The target is a bacterial nicotinamide-nucleotide amidase. The site is a mostly helical surface, bordered by loops and strands, where acidic and polar side chains surround a few hydrophobic ones.

Target sequence: MEPISHDTPDELARALGEQLLARRWMMGTAESCTGGRIAAAMTSLSGSSAYFAGGIVSYSNEVKRRVLGVLAESLVQYGAVSRDVVEQMAQGAIEALGVDCAVATSGIAGPTGGTPDKPVGTVWIAAALKDQTHSACFHFQGDRHQIMSQATCEALRLLLSLFANLCVEDA

Starting binder, a 65-residue minibinder: MLTLKEAMELFRERVKGKKGLHWKFVKLMRGEQSKEDDKILEEDPEKYAEIYQEAMEKFLKKEEQ

Co-folded model of the target and the binder:
């Protein structure tokens, strides 16, 4: 996992918007623990409707199932904070929102809700493009707000990193 | 006989590197889920594992690649 950079959410959102505009792609979000912060970062920029379609705050397992199509067996076997669930959230957001790519977060912002296997600060993040999905598990430090803010930045960074692996045509 | 968890992990390994195949199966299972299936998953995980494995094998045979 790459070290955390000093980029602000606004700088990451701007960089991501530039990549999306260059490709004429739309994006969306599926957020649990970040509570809508990723969508807020994307929409903070004037003109973002040209590349941001919307977000789903899937805070309950029932919303993950009904809106994002997350499988019951994935929730039962791995829990909501897991690779399989967050990847399905990202892919589900692509389908539900009709977009080209999406980012998803599922984690434990605290101060409660941690377990020995998944302590407070555990956040799974996925970024999906139509034919690929990448995910990573992060262990953030700090209070609830700090964990949510770090998860927001890392979600934007993960999706942005997928564009770095694509061939970008010059305008 | 595989547990549900083992079957799910086997499927993921079988489709590793095959773009979109995992999600395609997730969509298939999503479309087949019902309140009855949720009850089986909760109350008889061995029976659900058999259902899952059968669906998985049918899917893989259809995808011939």
């Amino acid at each position: 996992m790459e070290p955390i950079s000093h980029d602000t959410p606004d700088e990451l959102a701007r960089a991501l918007g530039e990549q999306l505009l260059a490709r004429r792609w739309m994006m969306g979000t599926a957020e649990s623990c970040t509570g809508g912060r990723i969508a807020a970062a994307m929409t903070s920029l004037s003109g973002s409707s040209a590349y941001f379609a919307g977000g789903i705050v899937s805070y309950s397992n029932e919303v993950k199932r009904r809106v994002l199509g997350v499988l019951a067996e994935s929730l039962v076997q791995y829990g909501a904070v897991s690779r399989d669930v967050v990847e399905q959230m990202a892919q589900g957001a692509i389908e539900a929102l009709g977009v080209d790519c999406a980012v998803a977060t599922s984690g434990i912002a605290g101060p409660t809700g941690g377990t020995p296997d998944k302590p407070v600060g555990t956040v799974w993040i996925a970024a999906a493009l139509k034919d690929q999905t990448h995910s990573a598990c992060f262990h953030f430090q700090g209070d609830r707000h700090q964990i949510m803010s770090q998860a927001t930045c890392e979600a934007l960074r993960l999706l942005l990193s997928l564009f770095a692996n694509l061939c970008v045509e010059d305008a | 006989m595989l547990t549900l968890k083992e079957a799910m992990e086997l499927f993921r390994e079988r489709v590793k590197g095959k773009k979109g195949l995992h999600w395609k199966f997730v969509k298939l299972m999503r479309g087949e889920q019902s309140k009855e299936d949720d009850k089986i998953l909760e109350e008889d995980p061995e029976k659900y594992a058999e259902i899952y494995q059968e669906a998985m094998e049918k899917f893989l045979k259809k995808e011939e690649q």

Every structure and every effect on binding described here comes from computation, not experiment. Each trial mutates the best binder so far, called the parent, and is compared with it.

## Trial 1: Met8Tyr

Met8, in the binder's first helix, nestles among the target's Glu73, Ser74, Gln77 and Tyr78. Scored against the parent, Met8Tyr is predicted to bind far worse. No reliable pose emerges, perhaps because a rigid ring cannot fit where flexible methionine does.

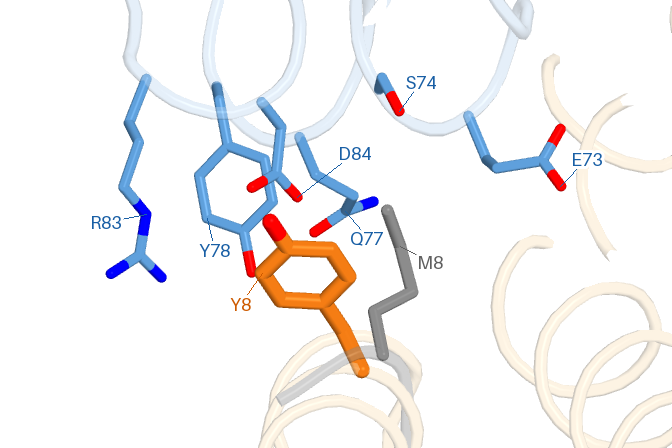
Met8Tyr overlaid on the parent's pose near target Glu73, Ser74, Gln77 and Tyr78, with the old side chain gray, the new one orange and target residues blue. Throughout, dashed lines are the polar contacts of just the one model drawn; the text follows the consensus of the predictions, so the two can differ.

## Trial 2: Met8Gln/Ser34Thr

Met8 changes again, along with Ser34, a loop residue without steady target contact. The model suggests that the pair leaves affinity far lower. The pose is again uncertain. Putting a polar amide in methionine's niche is the likelier cause, though the mutations are not separated.

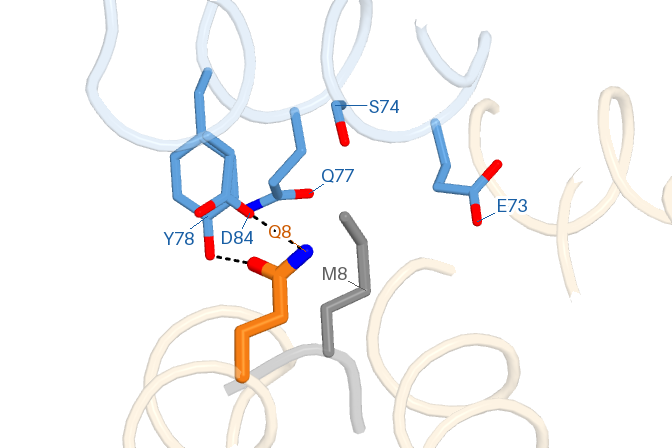
Met8Gln near target Glu73, Ser74, Gln77 and Tyr78.

## Trial 3: Lys5Arg/Tyr48Met

Lys5 rests on target Tyr78, while Tyr48, in the fourth helix, hydrogen-bonds to target Glu73. This variant is predicted to bind more loosely. Arg5 adds target Gln77, and Met48 touches target Ala72, Glu73 and Val76 but loses the hydrogen bond. Binder Gln33 also loses its bond to target Arg65. These polar losses may outweigh the new packing.

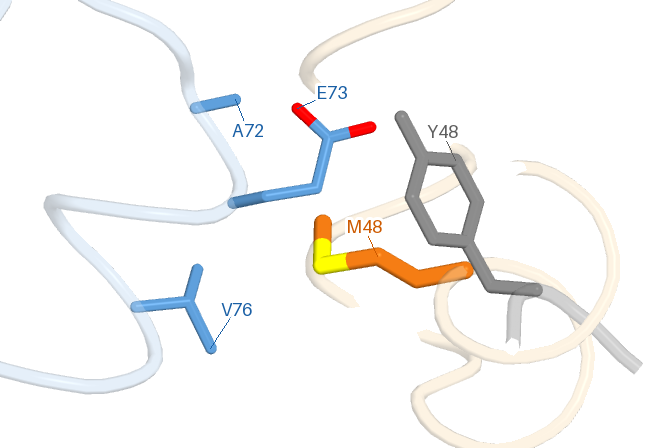
Tyr48Met beside target Ala72, Glu73 and Val76.

## Trial 4: Asp37Gln

Asp37, in the third helix, has no steady target contact. The variant is expected to gain affinity and becomes the parent. Gln37 makes no steady contact either, but binder Gln33 now meets target Leu71. Removing negative charge near an acidic surface may help.

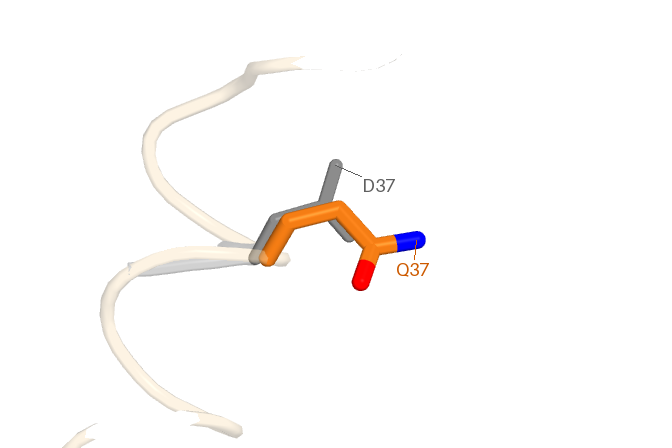
Asp37Gln, with no target residue close enough to draw.

## Trial 5: Leu4Tyr

Leu4, near the start of the first helix, lies against target Gln77. Compared with the parent, Leu4Tyr is judged far worse in predicted binding. The binder cannot be placed confidently, suggesting too little room for the ring.

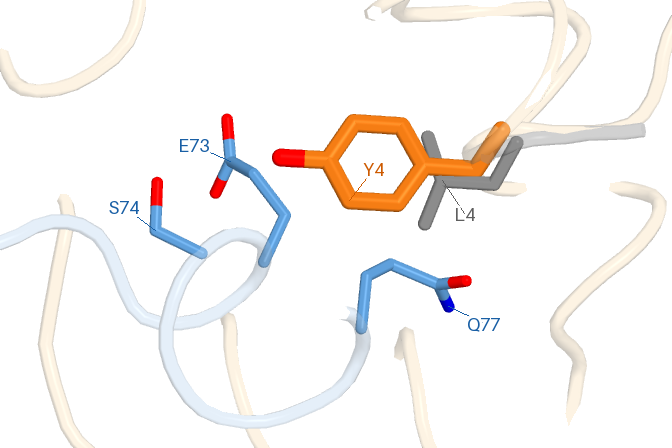
Leu4Tyr overlaid on the parent's pose near target Glu73, Ser74 and Gln77.

## Trial 6: Glu32Lys/Lys35Glu

Neither Glu32, ending the second helix, nor Lys35, starting the third, steadily touches the target. The model puts affinity higher after this charge swap, and both mutations are kept. Neither new residue engages the target, and binder Trp23 loses contact with target Gln88, so contacts do not explain the gain.

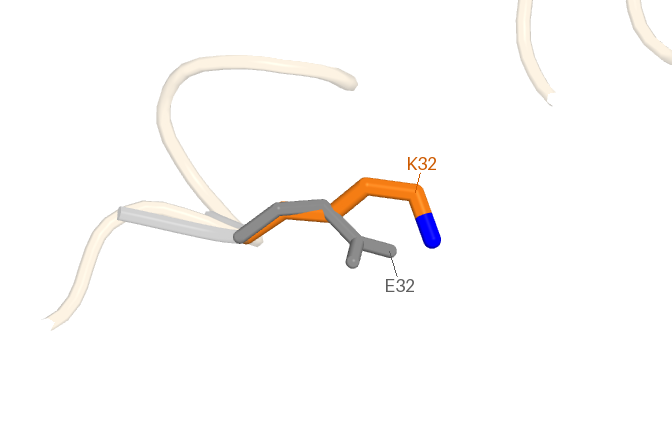
Glu32Lys, with no target residue close enough to draw.

## Trial 7: Leu4Val

Leu4 still leans on target Gln77. With valine here, the binder is predicted to hold more tightly, and the mutation is carried forward. Val4 keeps that contact, while binder Lys5 picks up target Gln77 and Met8 picks up target Ser74. A smaller side chain probably lets the helix settle closer, consistent with the tyrosine result.

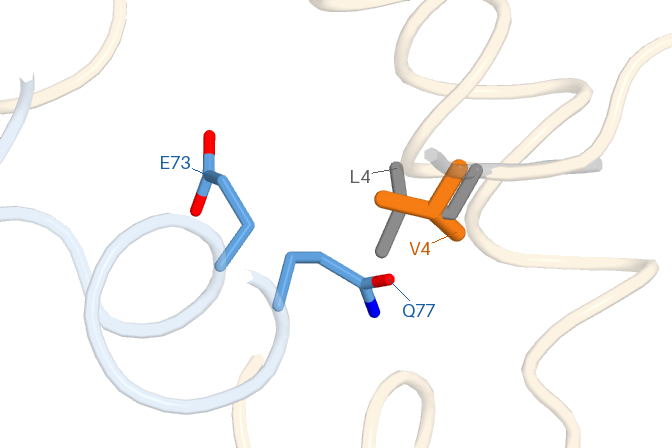
Leu4Val beside target Glu73 and Gln77.

## Trial 8: Phe11Ile/Met29Arg

Phe11, in the first helix, has no steady target contact; Met29, in the second, touches target Leu71. The variant is expected to gain affinity and becomes the parent. Arg29 keeps Leu71 and adds a salt bridge to target Glu73, which also gains a hydrogen bond from binder Gln33. Arginine's long stem and charged tip plausibly suit this mixed surface, although Ile11 could contribute without touching the target.

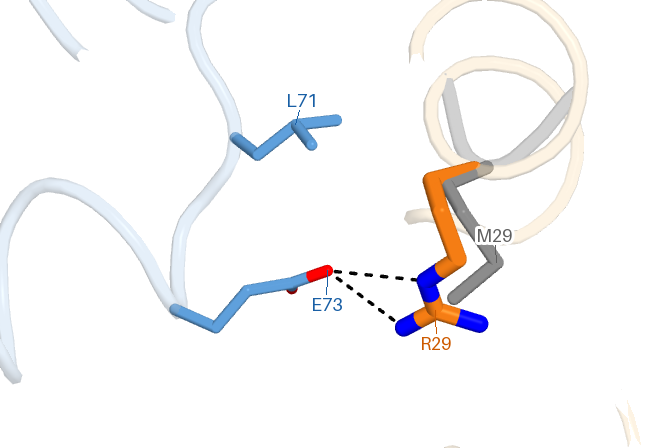
Met29Arg beside target Leu71 and Glu73.

## Trial 9: Val26Ile

Val26, in the second helix, sits against target Leu71 and Gln88. Predicted binding for Val26Ile is about equivalent to the parent's, so valine stays. Isoleucine touches the same residues, and its extra carbon apparently adds little.

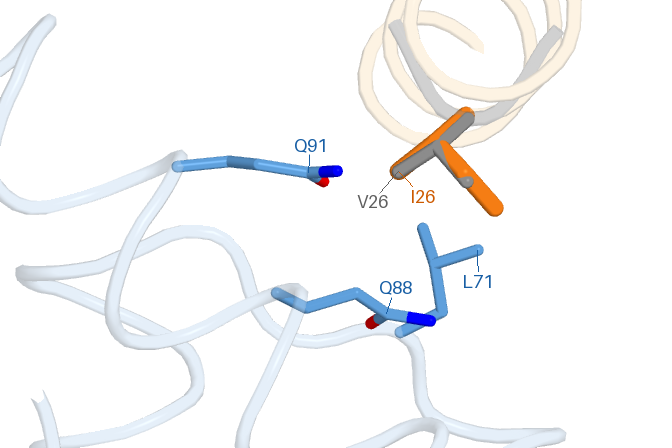
Val26Ile near target Leu71, Gln88 and Gln91.

## Trial 10: Gly20Tyr/Arg29Tyr

Gly20, in a loop, grazes target Asp131, while Arg29 spans target Leu71 and Glu73. The model suggests that the two tyrosines leave affinity far lower. No dependable pose results. Crowding the loop or giving up the salt bridge could each be responsible.

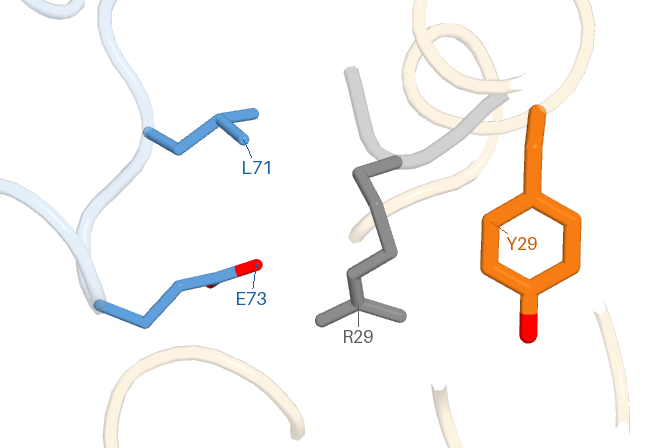
Arg29Tyr overlaid on the parent's pose near target Leu71 and Glu73.

## Trial 11: Arg30His

Arg30, in the second helix, hydrogen-bonds to the target backbone at Gly69 and Gln88, lies against Gly69 and Leu71, and forms a salt bridge with Glu95. The histidine variant is predicted to bind more loosely. Only packing on Gly69 survives, and binder Trp23 leaves target Ile94, Ala128 and Asp131. Histidine probably lacks the reach and charge for this network.

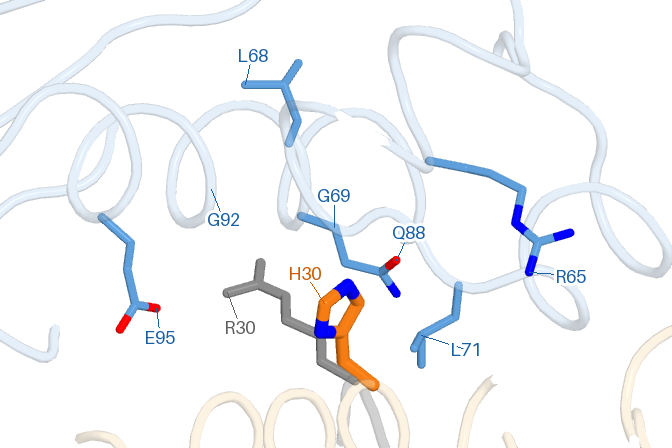
Arg30His near target Gly69, Leu71, Gln88 and Glu95.

## Trial 12: Gly20Val

Gly20, which only brushes target Asp131, now changes alone. The variant is expected to lose much affinity. Val20 presses on Asp131, but binder Trp23 again loses target Ile94, Ala128 and Asp131. The loop may need glycine's small size or backbone freedom to seat the tryptophan, which would also fit the Gly20Tyr variant.

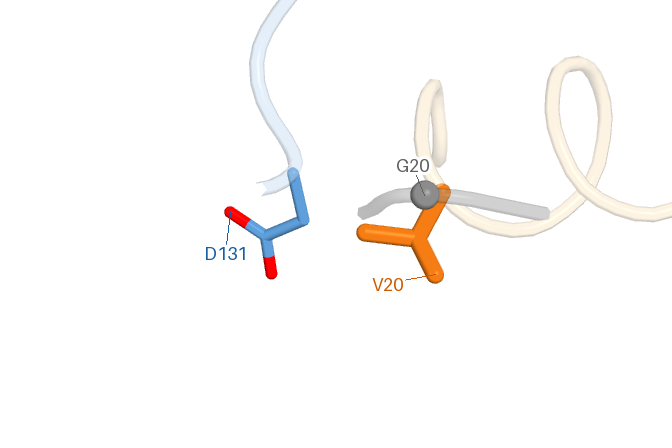
Gly20Val beside target Asp131.

## Trial 13: Leu41Asn

Leu41, in the third helix, covers target Ala72, Glu73 and Val76. Against the parent, Leu41Asn is judged worse in predicted binding. Asparagine scarcely reaches those residues, and binder Gln33 loses its hydrogen bond to Glu73. This patch seems to prefer a larger, hydrophobic partner.

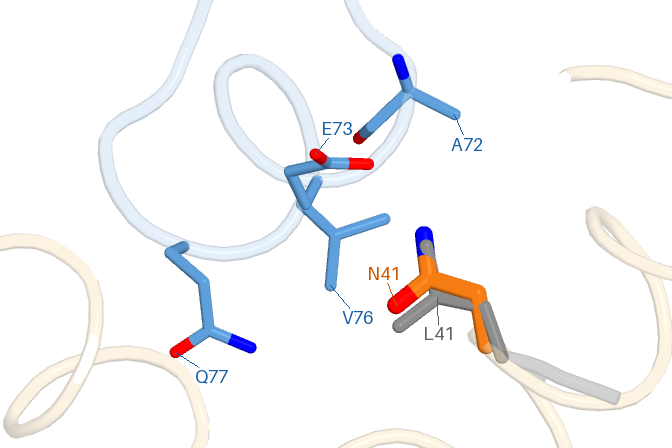
Leu41Asn near target Ala72, Glu73, Val76 and Gln77.

## Trial 14: Arg30Lys

Arg30 links the target's Glu95 to its backbone at Gly69 and Gln88. The model suggests that lysine leaves affinity lower. Lys30 keeps the salt bridge and packing but loses both backbone hydrogen bonds, and binder Trp23 sheds the same contacts as with histidine. Charge alone appears insufficient: arginine's forked tip can serve several partners at once.

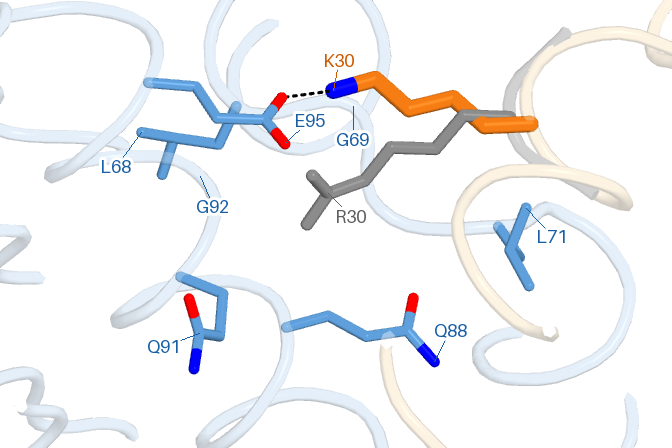
Arg30Lys near target Gly69, Leu71, Gln88 and Glu95.

## Trial 15: Asp38Tyr

Asp38, in the third helix, forms a salt bridge with target Arg65. With tyrosine here, the binder is predicted to hold more loosely. The ring rests on target Ala72 instead, apparently a poor trade for the charge pair.

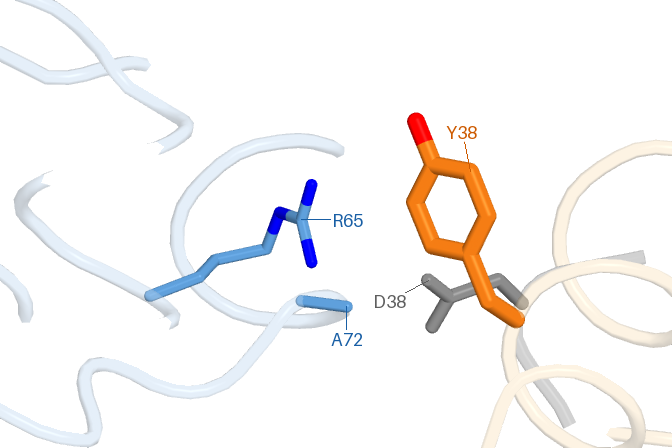
Asp38Tyr near target Arg65 and Ala72.

## Trial 16: His22Lys

His22, in the second helix, has no steady target contact. The variant is expected to lose affinity. Lys22 forms a salt bridge with target Glu87, but binder Arg12 loses its own. Binder Trp23 trades target Ile94 for Glu87, Gln88 and Thr133, and Lys5 loses target Gln77. The new bridge seems to displace existing contacts.

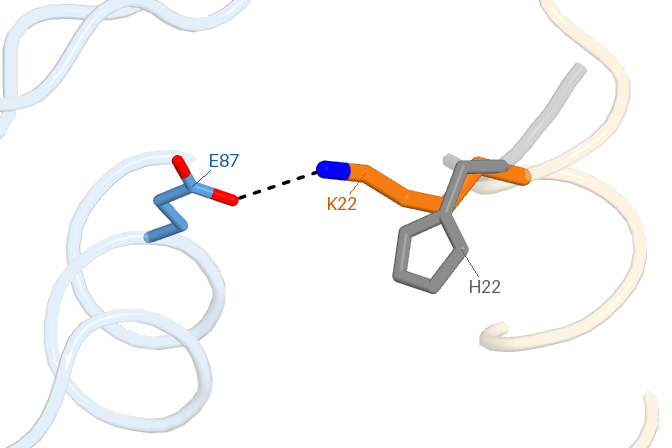
His22Lys beside target Glu87.

## Trial 17: Lys27Leu/Tyr48Phe

Lys27, in the second helix, pairs with target Glu95, and Tyr48 hydrogen-bonds to target Glu73. Predicted binding for this variant is far worse than the parent's. Leu27 hardly meets Glu95, Phe48 keeps only its packing, and binder Trp23 loses target Ile94, Ala128 and Asp131. Either polar loss could matter, though both variants lacking Tyr48's hydroxyl fare worse.

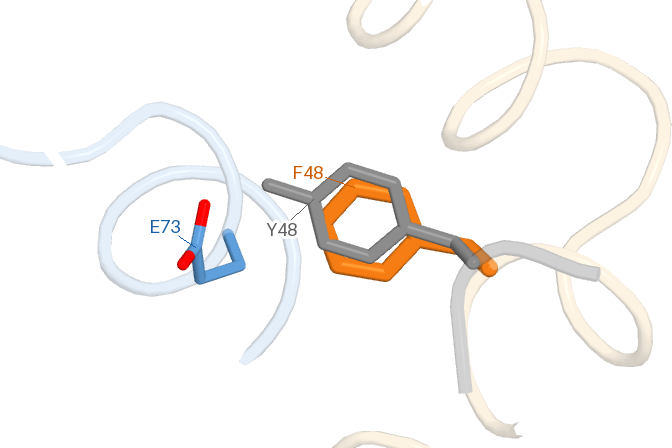
Tyr48Phe beside target Glu73.

## The resulting design

The best design comes from trial 8 and carries Leu4Val/Phe11Ile/Met29Arg/Glu32Lys/Lys35Glu/Asp37Gln. It has a confidently modelled interface and is predicted to bind far better than the starting binder.

Final sequence: MLTVKEAMELIRERVKGKKGLHWKFVKLRRGKQSEEQDKILEEDPEKYAEIYQEAMEKFLKKEEQ

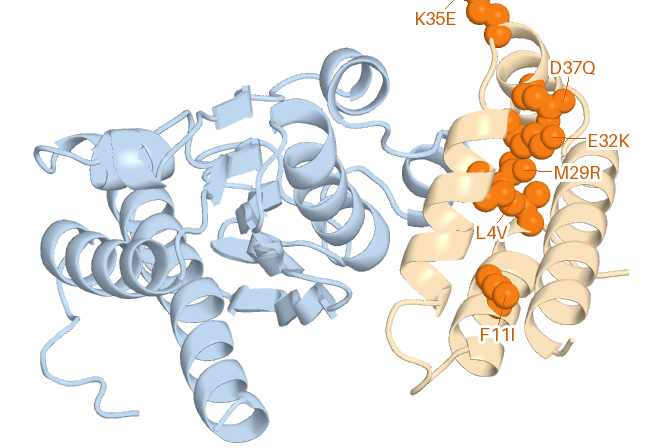
The final complex, with the target pale blue, the binder pale orange and side chains that differ from the start as orange spheres.

The predictions favor modest hydrophobic side chains on the binder: valine at 4 against target Gln77, methionine at 8 beside target Ser74 and Tyr78, valine or isoleucine at 26 on target Leu71, and leucine at 41 over target Ala72 and Val76. The better designs also keep Gly20 and seat Trp23 against target Ile94 and Ala128, although the tryptophan itself is never mutated.

Around this packing, they favor matched polar groups. Binder Arg30 ties the target backbone to Glu95, and binder Asp38 pairs with target Arg65. With less direct evidence, binder Arg29, Gln33 and Tyr48 suit target Glu73, Lys27 suits target Glu95, and Arg12 suits target Asp84 and Glu87. The predictions argue against bulky rings at binder positions 4 and 8, larger residues at 20, trading polar bonds for packing alone, and adding a charge that competes for an already paired partner.